The target was a bacterial thymidylate synthase, taken as this sequence: MDVIDQASQSEELVVNKSKFIGYTLVAQSRSGFLTQVHNIQKKNPGCNHIAFAYQIKTQSGVDSYFNDAGEPSGTAGKPLLNILEMKHITNSGLAVVRFYGGINLGTGGLARAYSKAGMMALSKTKLTPFVSLFYYNLTIKYNMLEIITNVIQKNDGIILDKDFGENVMLLIQLTKEGADEIVMHYPSVSINEREQPS

The starting design was a minibinder of 78 residues: MNKRVEREFEEAARAMLKIAQVDGMSPKEFKKALKNMIKSFLKEYSPEERKKLEKELSKIAKRMERKFKRLLRRRRRQ

The site combined a helical stretch of the target (Y142, N143, L145, E146 and T149) with a strand running from I159 to F164 and the loop residues G165 and E166. All structures and binding outcomes described here were predicted by computer, and none was measured.

At the start, the binder's first helix laid A15, M16 and I19 across the site, with E11 near target E146 and D23 in a salt bridge with target K162. Binder M25, in a loop, and A33, in the second helix, rested on target F164. Further along that helix, M37, S40 and F41 gathered around target Y142, N36 and S40 made hydrogen bonds to the target backbone, and K43 paired with target E166. Each design was made from the best one so far, called the reference, and compared with it.

## Design 1: N36H

The change N36H, in the binder's second helix, left predicted binding essentially unchanged. Asparagine had formed a hydrogen bond to the backbone of target F164 and rested against G165. Histidine lost the bond but lay against both target residues, so the ring's contact may have made up for the loss. The starting design remained the reference.

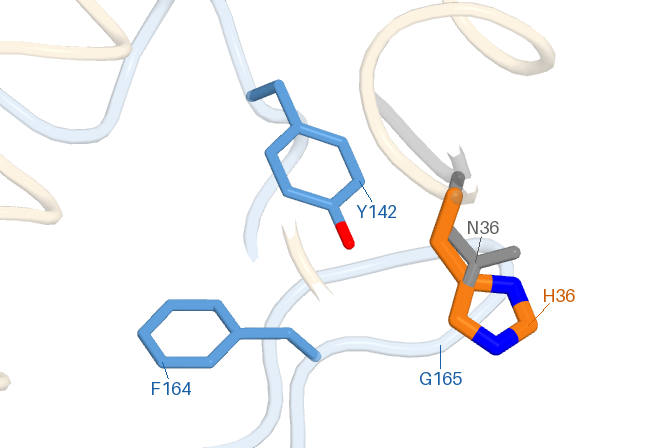
Binder change N36H beside target Y142, F164 and G165, with the old side chain in gray, the new one in orange and the target residues in blue. In every panel, a dashed line is a polar contact in that particular model; a bond that most other predictions lack is treated as absent in the text.

## Design 2: N36Q

With N36Q at the same position, predicted binding was again about the same. Glutamine carries the amide of asparagine on a chain one carbon longer. It lost the bond to target F164 and only grazed Y142, F164, G165 and E166, which suggested that this hydrogen bond was dispensable. The change was not kept.

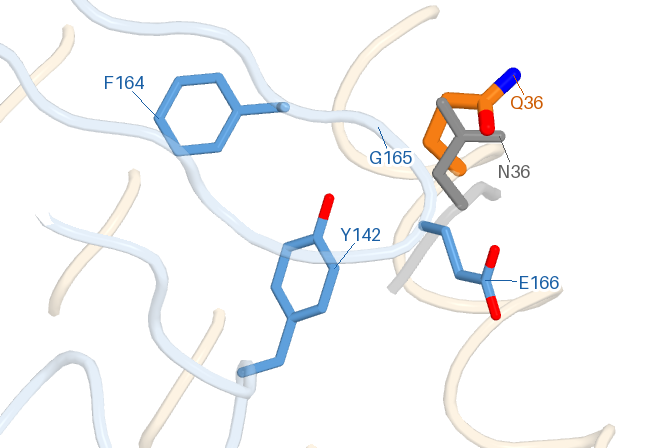
Binder change N36Q with target Y142, F164, G165 and E166.

## Design 3: S40N

One helical turn further on, S40N greatly reduced predicted binding. Serine had fitted against target Y142 while bonding to the backbone of target E166. The variant could not be placed reliably on the target, so its contacts were unknown. The larger amide may have been too bulky for the space between ring and loop, and serine was retained.

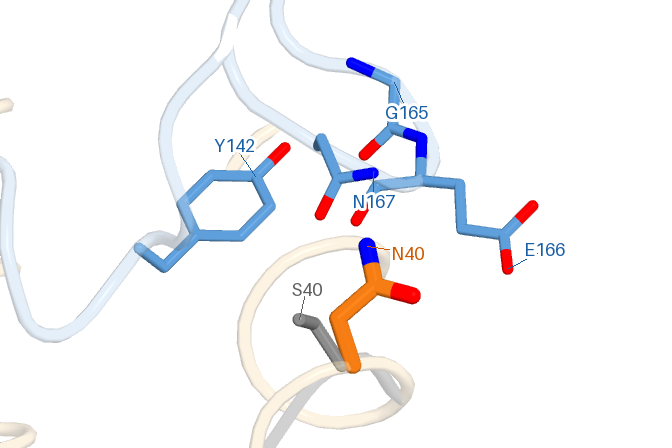
Binder change S40N, superimposed on the reference pose, with target Y142, G165, E166 and N167.

## Design 4: E8M

In the first helix, E8M made no appreciable difference to predicted binding. Glutamate had made no lasting contact with the target, and methionine merely brushed target N143, probably too lightly for its hydrophobic surface to count. Binder S40 also lost its hydrogen bond to target E166, with no evident net cost. The reference stayed as it was.

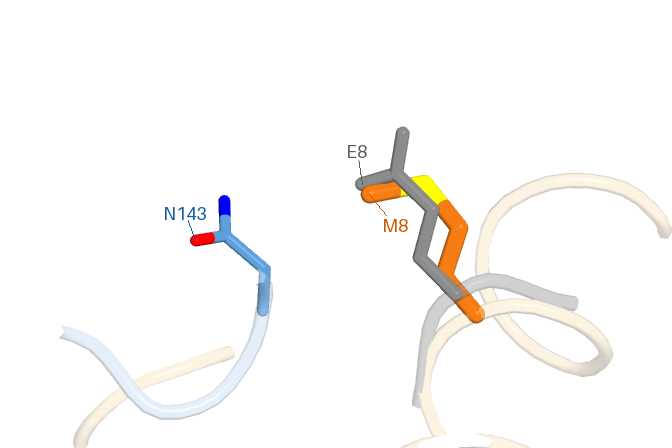
Binder change E8M near target N143.

## Design 5: M37K

The change M37K, in the second helix, reduced predicted binding sharply and was discarded. Methionine had lain against the ring of target Y142, whereas the lysine variant had no dependable bound arrangement. Both side chains are long and flexible, but lysine ends in a charge that is costly to withdraw from water. This contact probably needed a nonpolar residue.

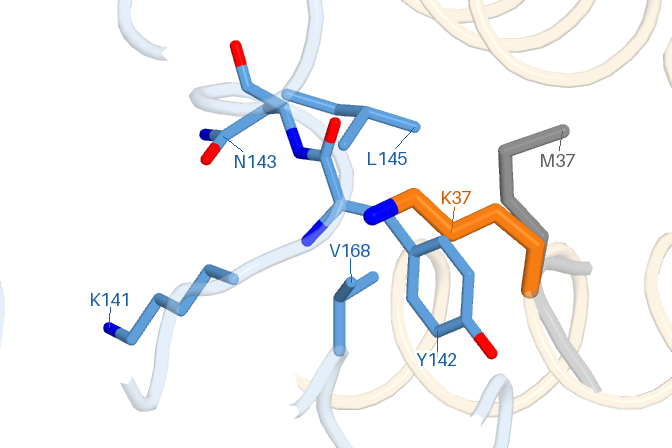
Binder change M37K, superimposed on the reference pose, with target K141, Y142, N143, L145 and V168.

## Design 6: M16Q

After M16Q, in the first helix, predicted binding was much reduced. Methionine had spanned two aromatic residues of the target, Y142 and F164, linking the helical and strand sides of the site. The variant's position was uncertain. Since glutamine is close to methionine in size, its polarity was the likelier cause, and methionine stayed.

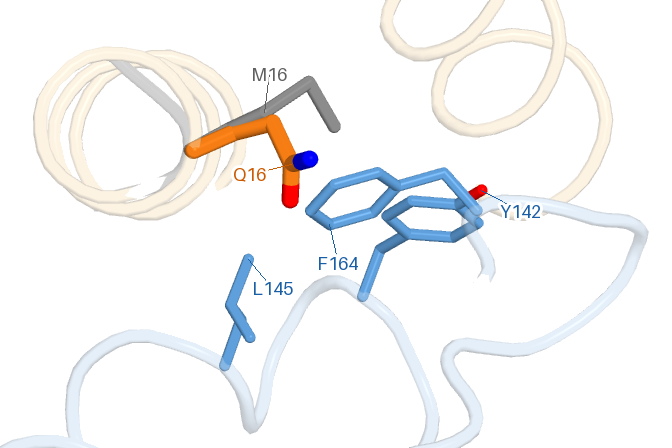
Binder change M16Q, superimposed on the reference pose, with target Y142, L145 and F164.

## Design 7: F41H

Exchanging one ring for another in the second helix, F41H reduced predicted binding. Phenylalanine had pressed against target Y142, and no trustworthy placement emerged for the histidine variant. The smaller, more polar imidazole may have been a poorer cover for the tyrosine. The change was dropped.

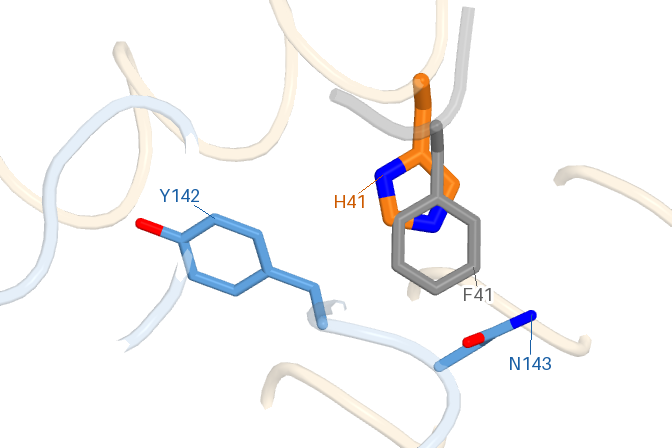
Binder change F41H with target Y142 and N143.

## Design 8: A12S

The change A12S left predicted binding level with the reference. Alanine, in the first helix, had made only glancing contact with target Y142 and L145, while serine formed a hydrogen bond to the backbone of Y142. A hydroxyl must give up bonds to water to make such a contact, so the exchange may have been roughly even. Alanine was retained.

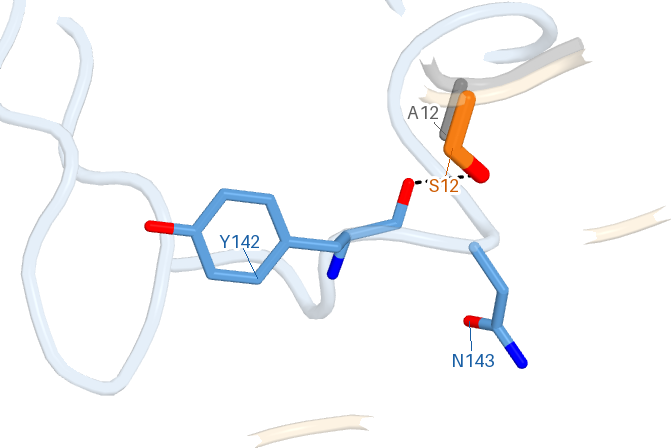
Binder change A12S with target Y142 and N143.

## Design 9: D23F

At the end of the first helix, D23F improved predicted binding. Aspartate had touched only target K162, with which it formed a salt bridge. Phenylalanine gave up that pairing and lay along the target strand, against I159, L160, D161 and K162. Exposed salt bridges often contribute little because water competes for both charges, and the broad contact of the ring was probably worth more. This design became the reference.

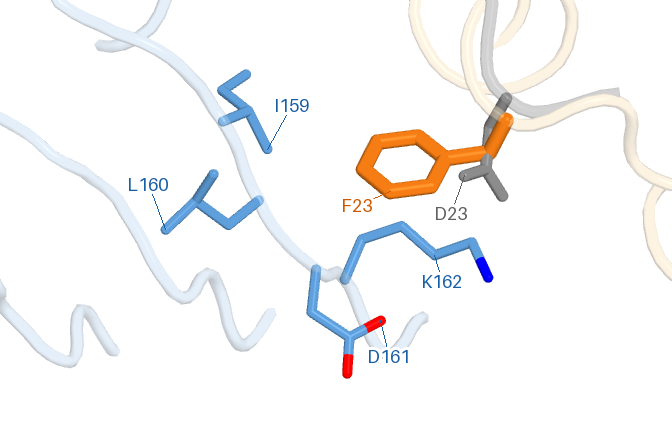
Binder change D23F with target I159, L160, D161 and K162.

## Design 10: N36Y

Made on the reference carrying F23, N36Y greatly reduced predicted binding. Asparagine had still bonded to the backbone of target F164 and touched G165, but the tyrosine variant could not be positioned with confidence. Histidine and glutamine had both lost that bond without penalty, so the bulk of tyrosine beside the target loop was the more plausible cause. The change was not carried forward.

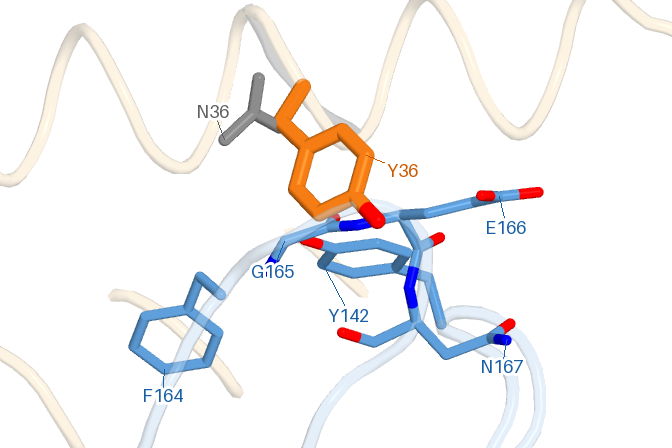
Binder change N36Y, superimposed on the reference pose, with target Y142, F164, G165, E166 and N167.

## Design 11: F41T

The change F41T brought a large reduction in predicted binding. In this reference, phenylalanine contacted both target Y142 and N143; with threonine, the bound arrangement was unresolved. A short, polar side chain would be unlikely to cover the same surface, and its β-branching is unfavorable in a helix. Together with F41H, this pointed to a need for a large nonpolar residue, and phenylalanine was kept.

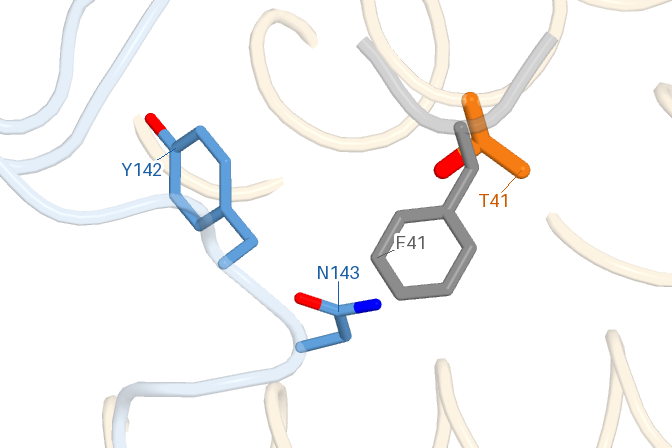
Binder change F41T, superimposed on the reference pose, with target Y142 and N143.

## Design 12: V22Q

With V22Q, in the first helix, predicted binding improved. Valine had made no consistent contact with the target, whereas the longer glutamine reached the backbone of target I159 and formed a hydrogen bond. The gain may have come from adding an anchor beside binder F23, and glutamine also suits a helix better than valine. The new reference carried V22Q/D23F.

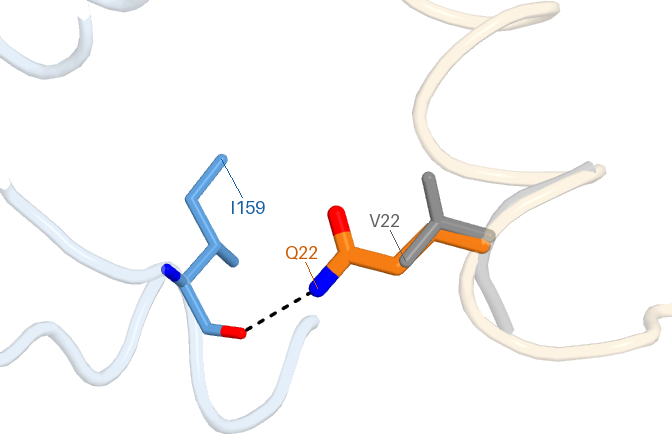
Binder change V22Q near target I159.

## Design 13: E11R

A charge reversal in the first helix, E11R, improved predicted binding. Glutamate had lain against target E146, placing two negative charges close together. Arginine kept the contact, although no salt bridge was seen. Relief of the repulsion was therefore the simplest explanation, and E11R/V22Q/D23F became the reference.

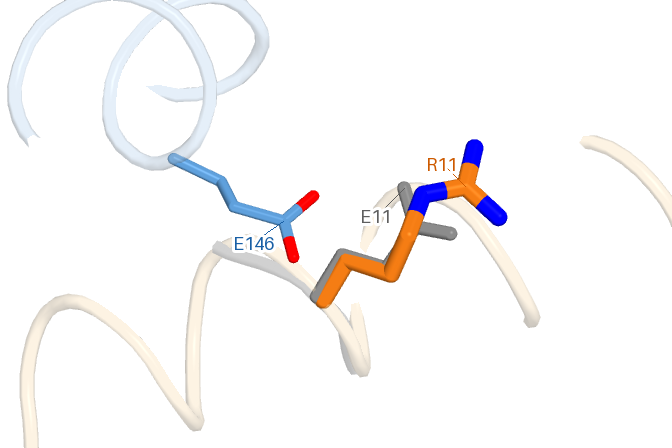
Binder change E11R beside target E146.

## Design 14: F23Y

Adding a hydroxyl through F23Y reduced predicted binding. Tyrosine bonded to the backbone of target I159 and still touched I159 and K162, but no longer lay against L160 and D161. Binder Q22 lost its own bond to target I159, and binder F41 lost contact with target N143, while binder I19 gained one with target T149. Tyrosine seemed to have traded one hydrogen bond for another while covering less of the strand. The change was rejected.

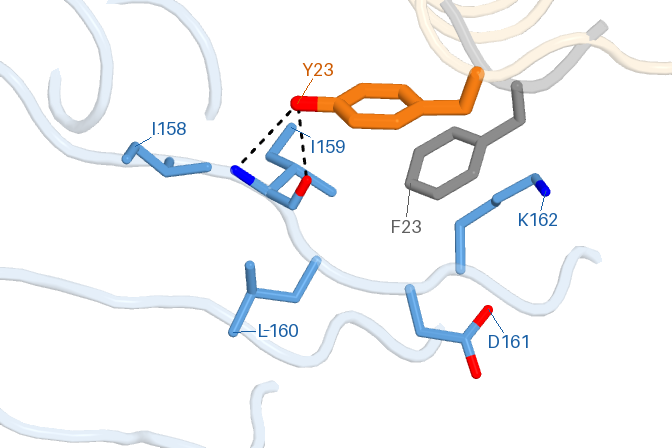
Binder change F23Y with target I158, I159, L160, D161 and K162.

## Design 15: F23L

The change F23L reduced predicted binding severely. The binder shifted on the target, and leucine met target L145, T149 and F164 instead of the stretch from I159 to K162. Binder R11, A15 and M16 lost their respective contacts with target E146, L145 and Y142. In exchange, binder I19 reached target E146 and binder E29 formed a salt bridge with target K162. Hydrophobicity alone was apparently insufficient at position 23, where a flat ring may have helped hold the helix in register. Phenylalanine stayed.

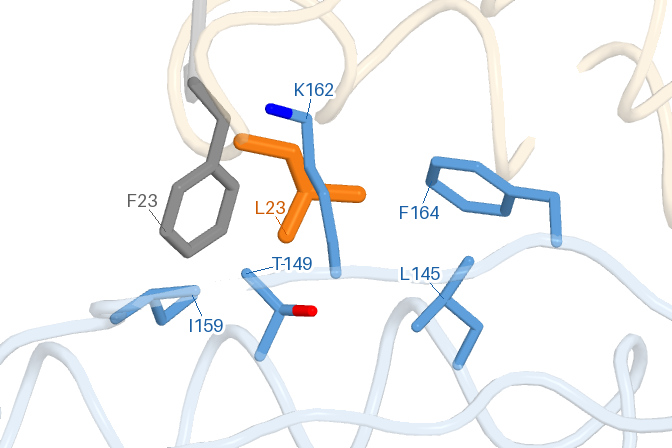
Binder change F23L, with the reference binder superimposed on the variant's pose, beside target L145, T149, I159, K162 and F164.

## Design 16: F23H

With F23H, predicted binding was effectively unchanged. Like tyrosine, histidine bonded to the backbone of target I159 while binder Q22 lost that bond. It kept more of phenylalanine's footprint, however, touching target L160 as well as I159 and K162, which may explain why it was tolerated. The reference was retained.

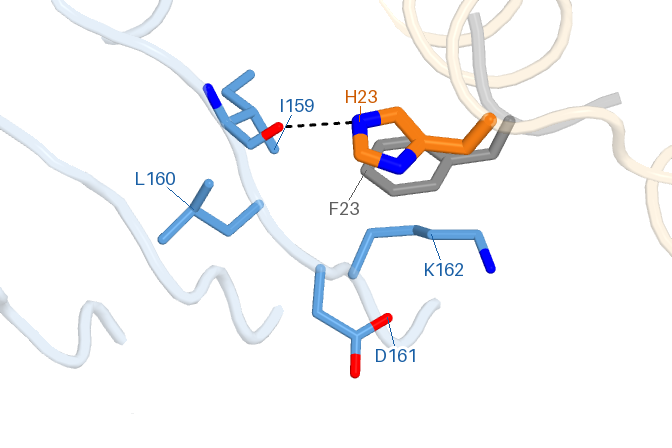
Binder change F23H with target I159, L160, D161 and K162.

## The resulting binder

The best design overall was design 13, which carried E11R/V22Q/D23F. Its predicted binding was greatly improved over the start, and its interface was modelled with confidence.

Its sequence was: MNKRVEREFERAARAMLKIAQQFGMSPKEFKKALKNMIKSFLKEYSPEERKKLEKELSKIAKRMERKFKRLLRRRRRQ

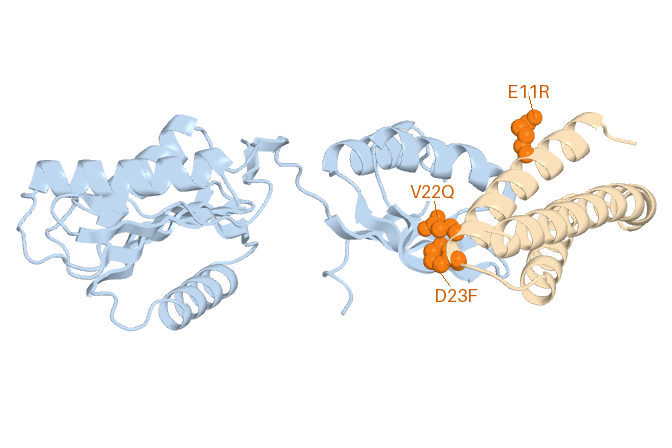
The whole final complex, with the target in pale blue, the binder in pale orange and the changed binder side chains R11, Q22 and F23 as orange spheres.

## What the target favored

The predictions favored a nonpolar core around target Y142 and F164. Binder M16 spanned both rings, M37 and F41 covered the tyrosine, and every more polar replacement tried at these positions reduced predicted binding. Binder A15, I19, M25 and A33 extended the core, and K43 paired with target E166, although none of these was tested.

Beside the target loop, the predictions favored modest side chains. Serine was preferred to asparagine at binder position 40, and position 36 accepted asparagine, histidine or glutamine but not tyrosine. Along the target strand, they favored phenylalanine or histidine at binder position 23, with glutamine at 22 able to reach the backbone when its neighbor was phenylalanine. Opposite target E146, they favored arginine over glutamate at binder position 11.

The features to avoid were thus polarity in the core, added bulk beside the loop, a negative charge facing target E146, and leucine or tyrosine at binder position 23. A new hydrogen bond did not by itself ensure better predicted binding. The gains came at the edges of the site, from changes that left the core intact.